User: An exposed methionine sits on a helix of my target, an SCP-2 sterol transfer family protein from Gammaproteobacteria. How do mutations in an 81-residue minibinder affect recognition of the surface around it?

Target: MAELFSEAWMKDFATHWNAEPELADALSQIGFNSVIGYGFDGDDTPKGVLIVENGKAVGGEAYNGQTMNWDIRASEEQWNKWIAKPPGMMGLGMAFTSRKMKFMVGDYSSMIKDPRMAGPFIKSFSVMGRV

Starting binder: SEKDEARAILKVLKKIMRDTLFYLVDSYPSKGFQTKSQVEDMLDEMDEFFSEDIEKGLTSKELIEYFFRFFDWVLKLYKNQ

Modelled complex:
Amino acid sequence: MAELFSEAWMKDFATHWNAEPELADALSQIGFNSVIGYGFDGDDTPKGVLIVENGKAVGGEAYNGQTMNWDIRASEEQWNKWIAKPPGMMGLGMAFTSRKMKFMVGDYSSMIKDPRMAGPFIKSFSVMGRV
Amino acid sequence: SEKDEARAILKVLKKIMRDTLFYLVDSYPSKGFQTKSQVEDMLDEMDEFFSEDIEKGLTSKELIEYFFRFFDWVLKLYKNQ
């Protein structure tokens, strides 16, 4: 089983991302393009990167200096909790306000106010559990 | 004990939040919580969230700080269109 956010894990995540209409198709409807970093608290850099073009994950890679639109950090314990039991909007809000979820790059507050972004963001945690 | 203090504080904070949100459900048109049952469901989730952290050593000071950040965030979502 691939290590969380490793290159192999990120490639599998990209496959599952594309298989979920509430994620890939929903984000395609708004033309979403992004490079999204995922990593752990206390690390200097994220560990893995997902490259999204028009809602579809076109690449999953290890982090190696890519310019990112988002860089999302939590403890490994917290990521594993979310993978085991995907969070809802209130759970993510509690995690953000208690600093269990941190955005090193990107503005969570502005993103979560847009329902076209918030819904797929929440769904992406569900999809992580399929990897 | 420190955990007993934090648990007692959580009960007080939960009551404050419930009373405020019940008042808003009853008193003002809103797109946020439409029913008291929805408020109770959220409060149950919050109670579980903080209770777990208390058992892991969350201090009373941290609980108060994080609760009010969360409560403020809920009020902003509740009022924001």
């Amino acid at each position: 089983m691939a290590e969380l956010f490793s290159e192999a894990w990120m490639k599998d995540f990209a496959t599952h991302w594309n298989a979920e209409p509430e994620l890939a198709d929903a984000l395609s409807q708004i033309g979403f393009n992004s490079v999204i970093g995922y990593g752990f608290d206390g690390d200097d850099t994220p560990k893995g990167v997902l490259i999204v073009e028009n809602g579809k994950a076109v690449g999953g890679e290890a982090y190696n200096g890519q310019t990112m639109n988002w860089d999302i950090r939590a403890s490994e314990e917290q990521w594993n909790k979310w993978i085991a039991k995907p969070p809802g909007m209130m759970g993510l809000g509690m995690a953000f306000t208690s600093r269990k979820m941190k955005f090193m790059v990107g503005d969570y507050s502005s993103m979560i106010k847009d329902p076209r972004m918030a819904g797929p963001f929440i769904k992406s945690f569900s999809v992580m559990g399929r990897v | 004990s420190e955990k007993d203090e934090a648990r007692a504080i959580l009960k007080v904070l939960k009551k404050i939040m419930r009373d405020t949100l019940f008042y808003l459900v009853d008193s003002y048109p809103s797109k946020g919580f439409q029913t008291k049952s929805q408020v109770e469901d959220m409060l149950d989730e919050m109670d579980e969230f903080f209770s777990e952290d208390i058992e892991k050593g969350l201090t009373s000071k941290e609980l108060i700080e994080y609760f009010f950040r969360f409560f403020d965030w809920v009020l902003k979502l509740y009022k924001n269109q």

Expert: The structures and outcomes that follow are all computed predictions, untested by experiment.

User: The first trial is Y66F, on helix 3, where Tyr66 rests against target Ser98. It would impair recognition. True?

Expert: True, predicted recognition is severely impaired. No reliable binding arrangement emerges. Phenylalanine lacks only the hydroxyl, so a polar group may matter here.

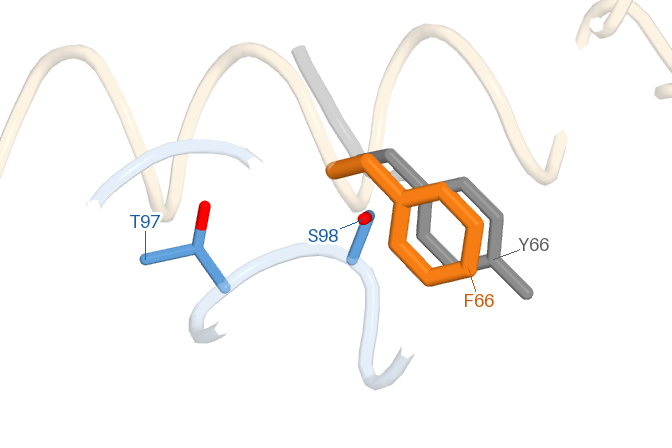
Y66F near target Thr97 and Ser98, with the old side chain gray, the new one orange and target residues blue. Dashes in these pictures mark polar contacts in a single prediction; the description keeps to bonds found in a majority of the models.

User: On helix 2, Asp53 pairs with target Lys100, and Lys56 with target Glu77, near Lys81. Does binding survive D53R and K56E intact?

Expert: No, predicted binding weakens sharply, and the binder's placement becomes uncertain. Reversing both charges probably turns salt bridges into repulsions.

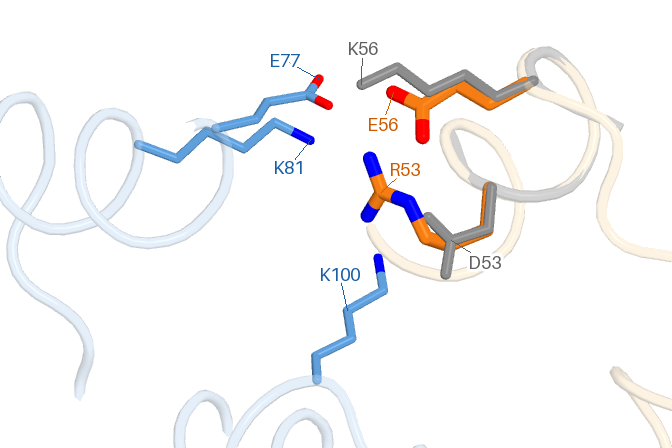
D53R and K56E laid onto the earlier pose, with target Glu77, Lys81 and Lys100.

User: Glu52 pairs with target Lys81, while Trp73 on helix 3 covers target Met89, Met90, Gly93 and Thr97. Describe the consequence of E52Q with W73I.

Expert: Decline. The predicted loss is large, leaving no dependable complex. Losing the charge, the broad ring or both could be responsible.

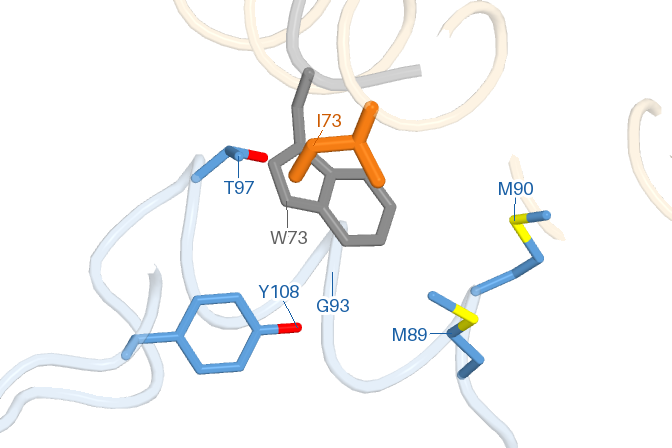
W73I with target Met89, Met90, Gly93, Thr97 and Tyr108.

User: Phe70, on helix 3, lies against target Met90, Gly93 and Met94. Can you tell me whether F70L damages the interface?

Expert: Yes, binding is expected to suffer badly, with no clear docking position. Glycine leaves a hollow on the target helix, which a flat ring probably fills better than leucine.

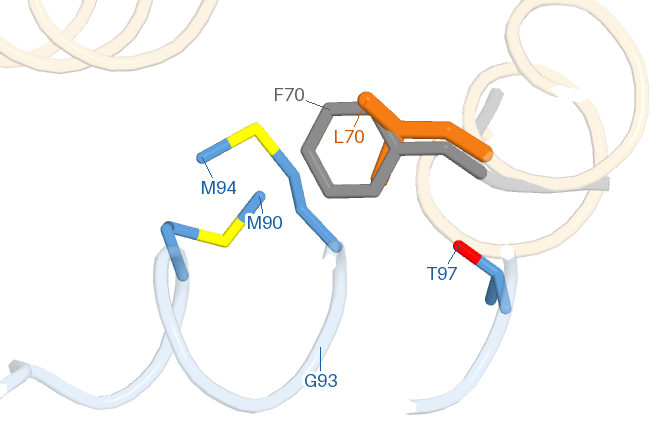
F70L with target Met90, Gly93, Met94 and Thr97.

User: D53T changes only the partner of target Lys100. Does it enhance affinity over the best design so far?

Expert: No, predicted affinity is greatly diminished, and the fit is unresolved. Neutral threonine cannot form a salt bridge, which suggests the negative charge matters.

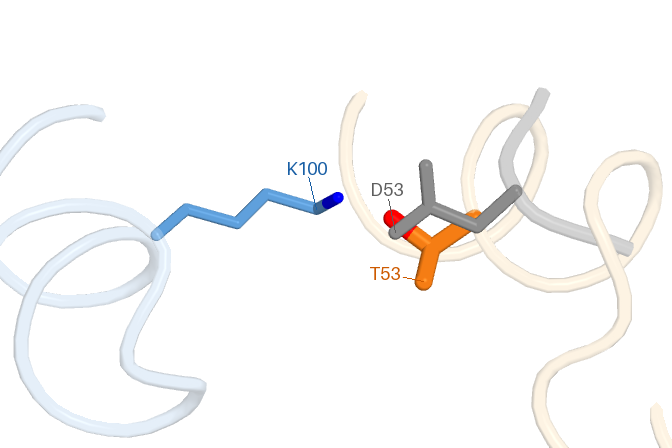
D53T with target Lys100.

User: Glu45, on helix 2, touches target Met94 and hydrogen-bonds to the Gly91 backbone. E45Y, with F70M replacing the ring over target Gly93, would impair recognition. True?

Expert: True, modelled recognition is far poorer, without a trustworthy complex. Tyrosine may disrupt the hydrogen bond, and flexible methionine may replace the ring poorly, but their effects are not separated.

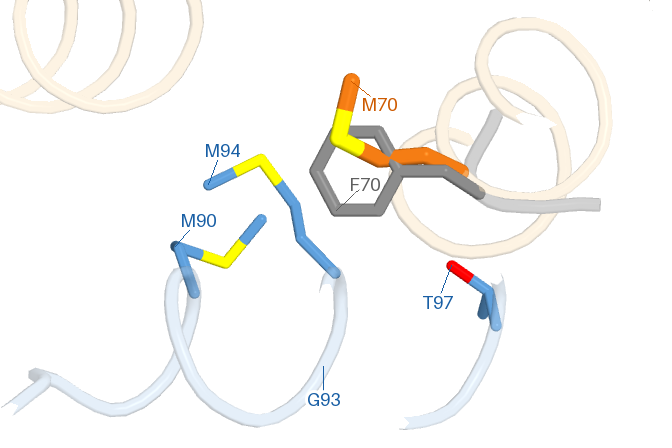
F70M with target Met90, Gly93, Met94 and Thr97.

User: Phe50, on helix 2, has no consistent contact with the target. Does binding survive F50Y intact?

Expert: Yes, and predicted binding improves greatly, making this the best design so far. Tyr50 only grazes target Met94 and Ser98. Elsewhere, binder Glu65 gains a salt bridge to target Arg99, and binder Phe70 reaches target Thr97. The hydroxyl may help seat the helices, though its own light contacts hardly explain such a gain. F50Y carries forward.

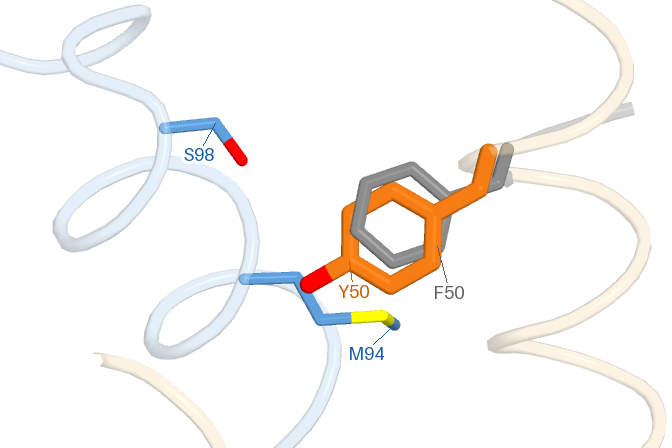
F50Y with target Met94 and Ser98.

User: Y50R replaces that tyrosine, and N80S changes a helix 3 residue that brushes target Lys113. Their consequence?

Expert: Decline. Predicted binding falls steeply, and no convincing arrangement remains. A positive charge may sit poorly near target Met94 and Lys100, although this trial cannot apportion the loss.

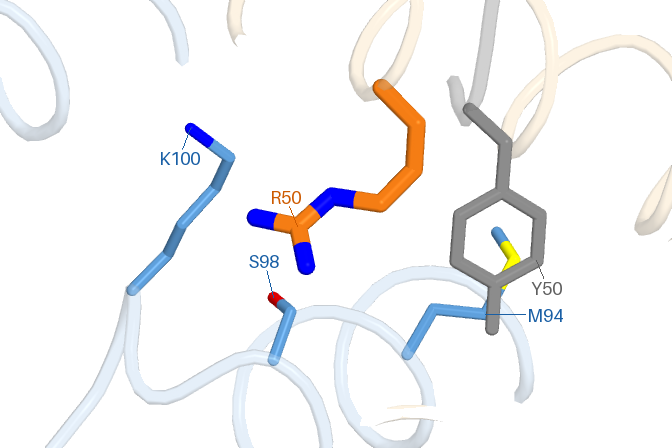
Y50R with target Met94, Ser98 and Lys100.

User: Met46, on helix 2, presses against target Met94, which binder Tyr50 skims. Do M46V and Y50M damage the interface?

Expert: Yes, binding is predicted to suffer heavily, with the binder's position in doubt. Valine is shorter and less suited to helices, and methionine lacks tyrosine's ring and hydroxyl. Either could loosen the packing.

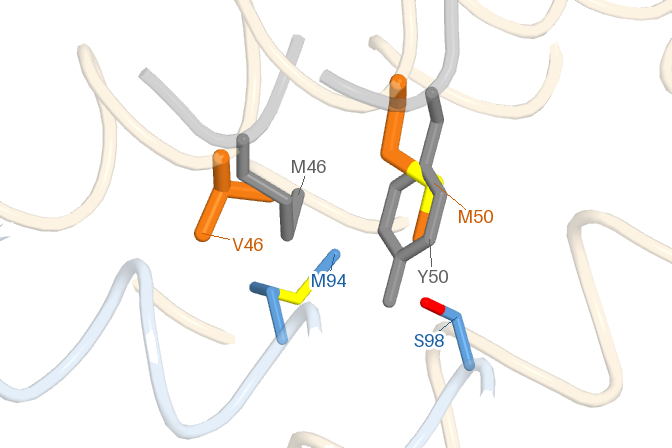
M46V and Y50M with target Met94 and Ser98.

User: Met42 on helix 2 contacts target Met90, and Glu65 on helix 3 pairs with target Arg99. Do M42Q and E65Y enhance affinity?

Expert: No, computed affinity is diminished. Gln42 still meets target Met90, now joined by binder Val74, but Tyr65 hardly reaches target Arg99. The lost salt bridge or a more polar neighbor for the methionine could account for it.

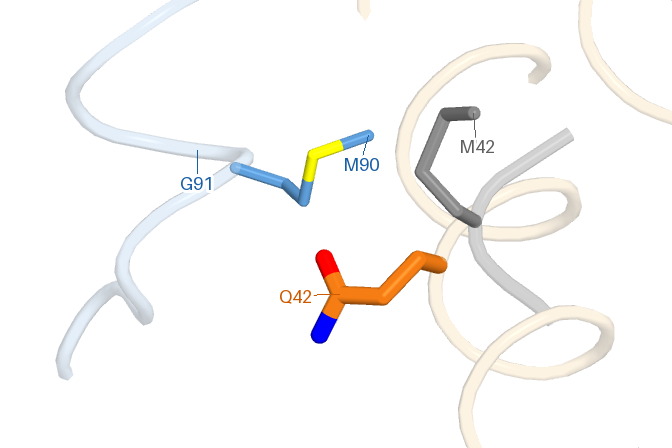
M42Q with target Met90 and Gly91.

User: Glu45 reaches target Gly91 and Met94, while Phe70 spans target Met90, Gly93, Met94 and Thr97. E45D with F70R would impair recognition. True?

Expert: True, predicted recognition is much worse, and new contacts cannot be assigned reliably. Arginine would bring charge into a largely nonpolar patch, and aspartate may be too short for the backbone hydrogen bond.

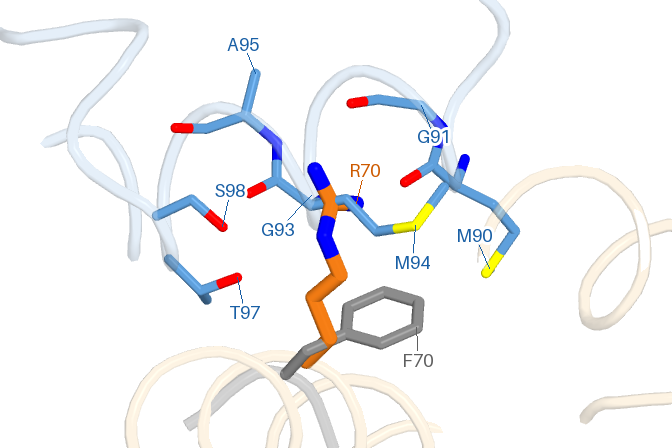
F70R laid onto the earlier pose, with target Met90, Gly91, Gly93, Met94, Ala95, Thr97 and Ser98.

User: Tyr66 still leans on target Ser98. Does binding survive Y66Q intact?

Expert: Yes, predicted binding is about the same, so the mutation is not kept. Gln66 retains that contact, though binder Glu65 loses its bridge to target Arg99 and binder Glu52 approaches the like-charged target Glu77. Polarity may matter more here than a ring, although the phenylalanine comparison comes from a design without Tyr50.

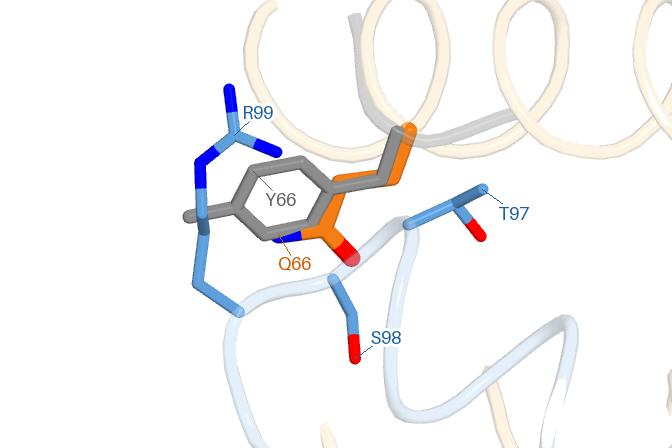
Y66Q with target Thr97, Ser98 and Arg99.

User: Arg69, on helix 3 near target Arg99, contacts target Thr97 and hydrogen-bonds to its backbone. What follows from R69L plus F70H, at the ring over target Gly93?

Expert: Decline, and a large one in the predictions. Leu69 touches target Thr97 without the hydrogen bond, while His70 keeps target Met90, Gly93 and Met94 but loses Thr97. The missing bond or the smaller, more polar ring may outweigh any relief of charge repulsion.

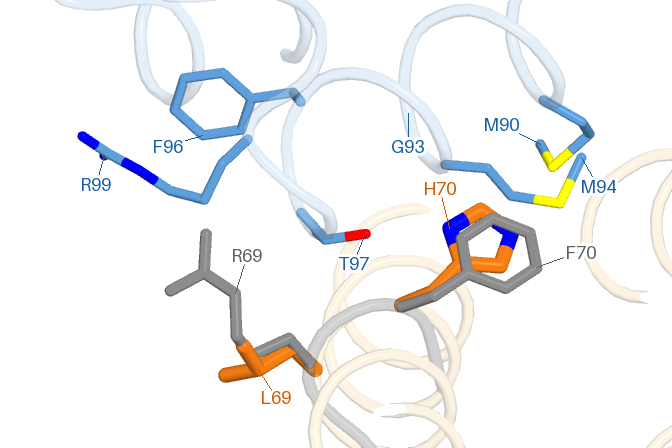
R69L and F70H with target Met90, Gly93, Met94, Phe96, Thr97 and Arg99.

User: Phe49, on helix 2, covers target Met94, Ala95, Ser98 and Lys100, while Asn80 just reaches target Lys113. Would F49L with N80L damage the interface?

Expert: Yes, binding is expected to suffer. Leu49 keeps only target Met94, which gains closer contact with binder Tyr50 but loses binder Glu45. Leu80 settles against target Lys113, apparently too little to make up for the ring's coverage.

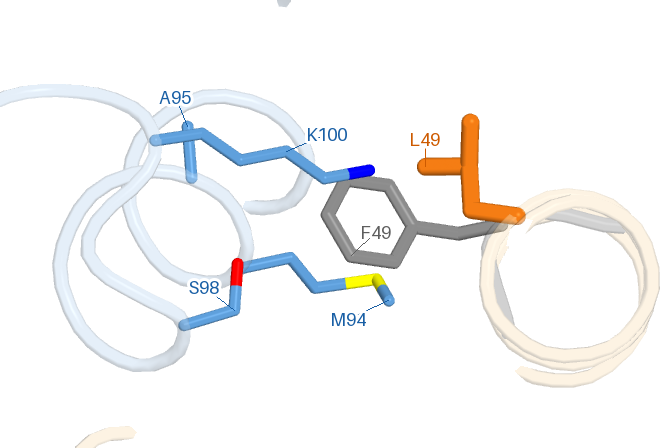
F49L with target Met94, Ala95, Ser98 and Lys100.

User: Phe33, in a binder loop, touches target Met90. Does F33Q enhance affinity over the best design so far?

Expert: No, predicted affinity is comparable, and Phe33 stays. Gln33 makes no lasting target contact, and binder Arg69 loses its hydrogen bond to target Thr97. Neither interaction seems essential in this setting.

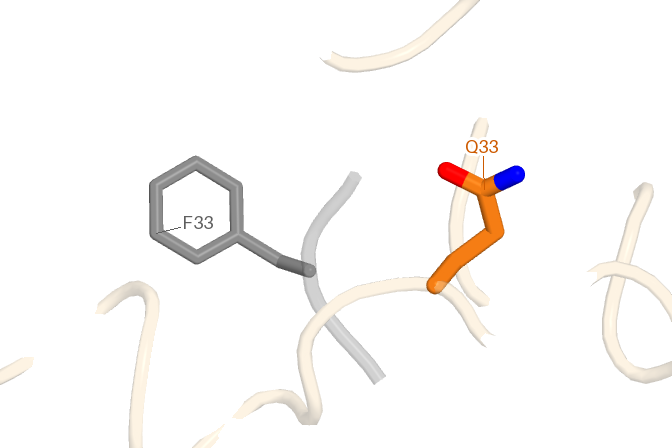
F33Q with the old binder laid onto the new pose and no target residue close enough to draw.

User: On helix 3, Tyr66 meets target Ser98, while Lys76 has no regular target partner. Y66N with K76D would impair recognition. True?

Expert: Not true; predicted recognition improves, and both mutations join F50Y in the best design so far. Asn66 keeps the Ser98 contact and Asp76 forms a salt bridge with target Lys113, although binder Glu65 loses its bridge to target Arg99. Placing an acid opposite a lysine plausibly helps, but neither mutation is assessed alone.

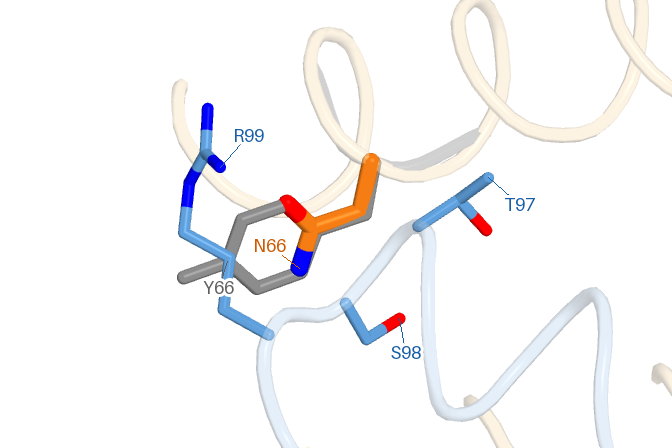
Y66N with target Thr97, Ser98 and Arg99.

User: Asp53 still pairs with target Lys100, and Phe70 covers the patch around target Gly93. Does binding survive D53P and F70L intact?

Expert: No, modelled binding weakens drastically, with no well-defined complex. Proline removes the charge and probably distorts helix 2, while F70L is already costly by itself in the starting design.

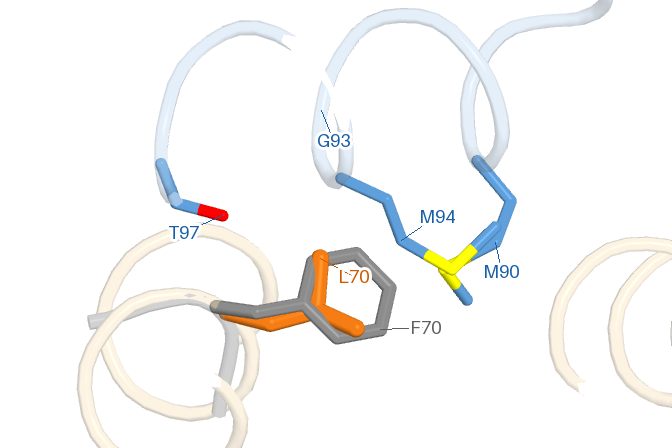
F70L with target Met90, Gly93, Met94 and Thr97.

User: Loop residue Gly32 has no stable target contact, and Asn80 brushes target Lys113. Give me a verdict on G32L with N80S.

Expert: Improvement. Predicted binding is stronger, and both mutations carry forward. Leu32 reaches target Met90, and Ser80 nestles against target Lys113. Binder Glu45 and Gln81 pick up hydrogen bonds to the backbones of target Gly91 and Lys113, respectively. Extra nonpolar cover and a closer fit at the helix end may both contribute.

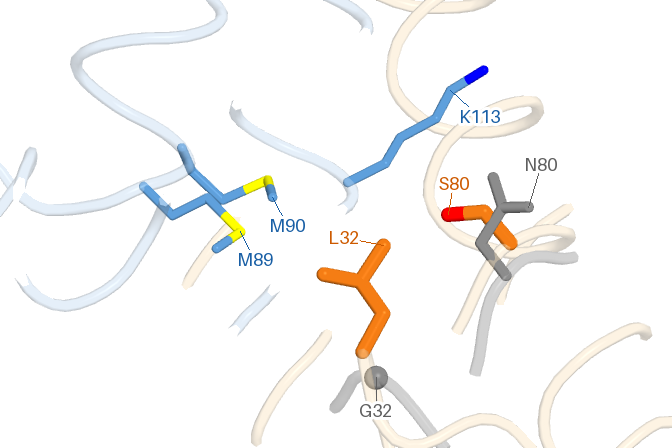
G32L and N80S with target Met89, Met90 and Lys113.

User: Phe49 and Phe70 together cover much of the target surface from Met90 to Lys100. Can you tell me whether F49Q with F70S damages the interface?

Expert: Yes, predicted binding suffers greatly. Gln49 retains only target Met94, and Ser70 hydrogen-bonds to target Thr97. Other contacts shift, with binder Leu32 and Phe33 leaving target Met90 and binder Met17 meeting it. Smaller polar side chains probably cannot replace the rings' broad packing.

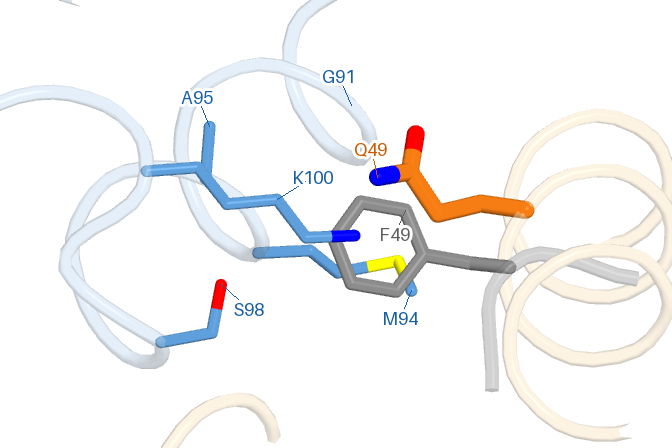
F49Q with target Gly91, Met94, Ala95, Ser98 and Lys100.

User: Which design is best overall?

Expert: The one carrying G32L, F50Y, Y66N, K76D and N80S, which is predicted to bind far better than the start, with a confidently modelled interface.

Its sequence: SEKDEARAILKVLKKIMRDTLFYLVDSYPSKLFQTKSQVEDMLDEMDEFYSEDIEKGLTSKELIENFFRFFDWVLDLYKSQ

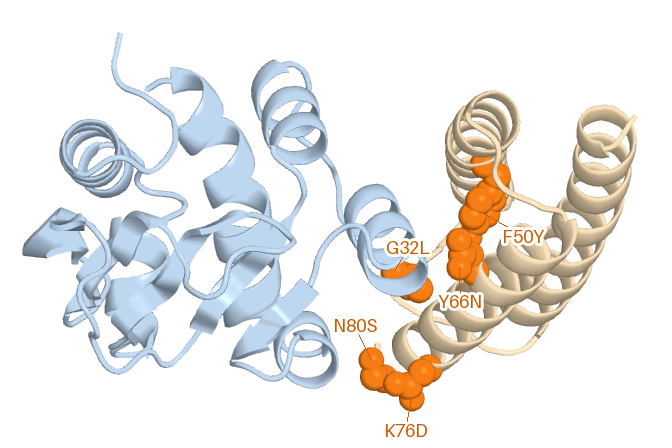
The whole final complex, with the target pale blue, the binder pale orange and side chains that differ from the start as orange spheres.

User: What does this target want from a binder?

Expert: The predictions favor broad nonpolar cover over target Met90, Gly93, Met94 and Thr97. The binder supplies aromatic Phe49, Phe70 and Trp73, surrounded by Leu32, Met42 and Met46. Among these, the evidence is most direct for Phe70, since the others change only in pairs. Nearby, binder position 50 favors tyrosine, and position 66 appears to suit a polar side chain.

Around that core, the predictions favor complementary charges: binder Asp53 opposite target Lys100 most clearly, along with binder Glu52, Lys56 and Asp76 opposite target Lys81, Glu77 and Lys113, respectively. Binder Glu45, Arg69 and Gln81 add hydrogen bonds to the target backbone, and a small serine fits at binder position 80.

They disfavor shrinking the central rings, replacing them with charged or small polar residues, removing the acid at binder position 53, and probably putting proline in a contact helix.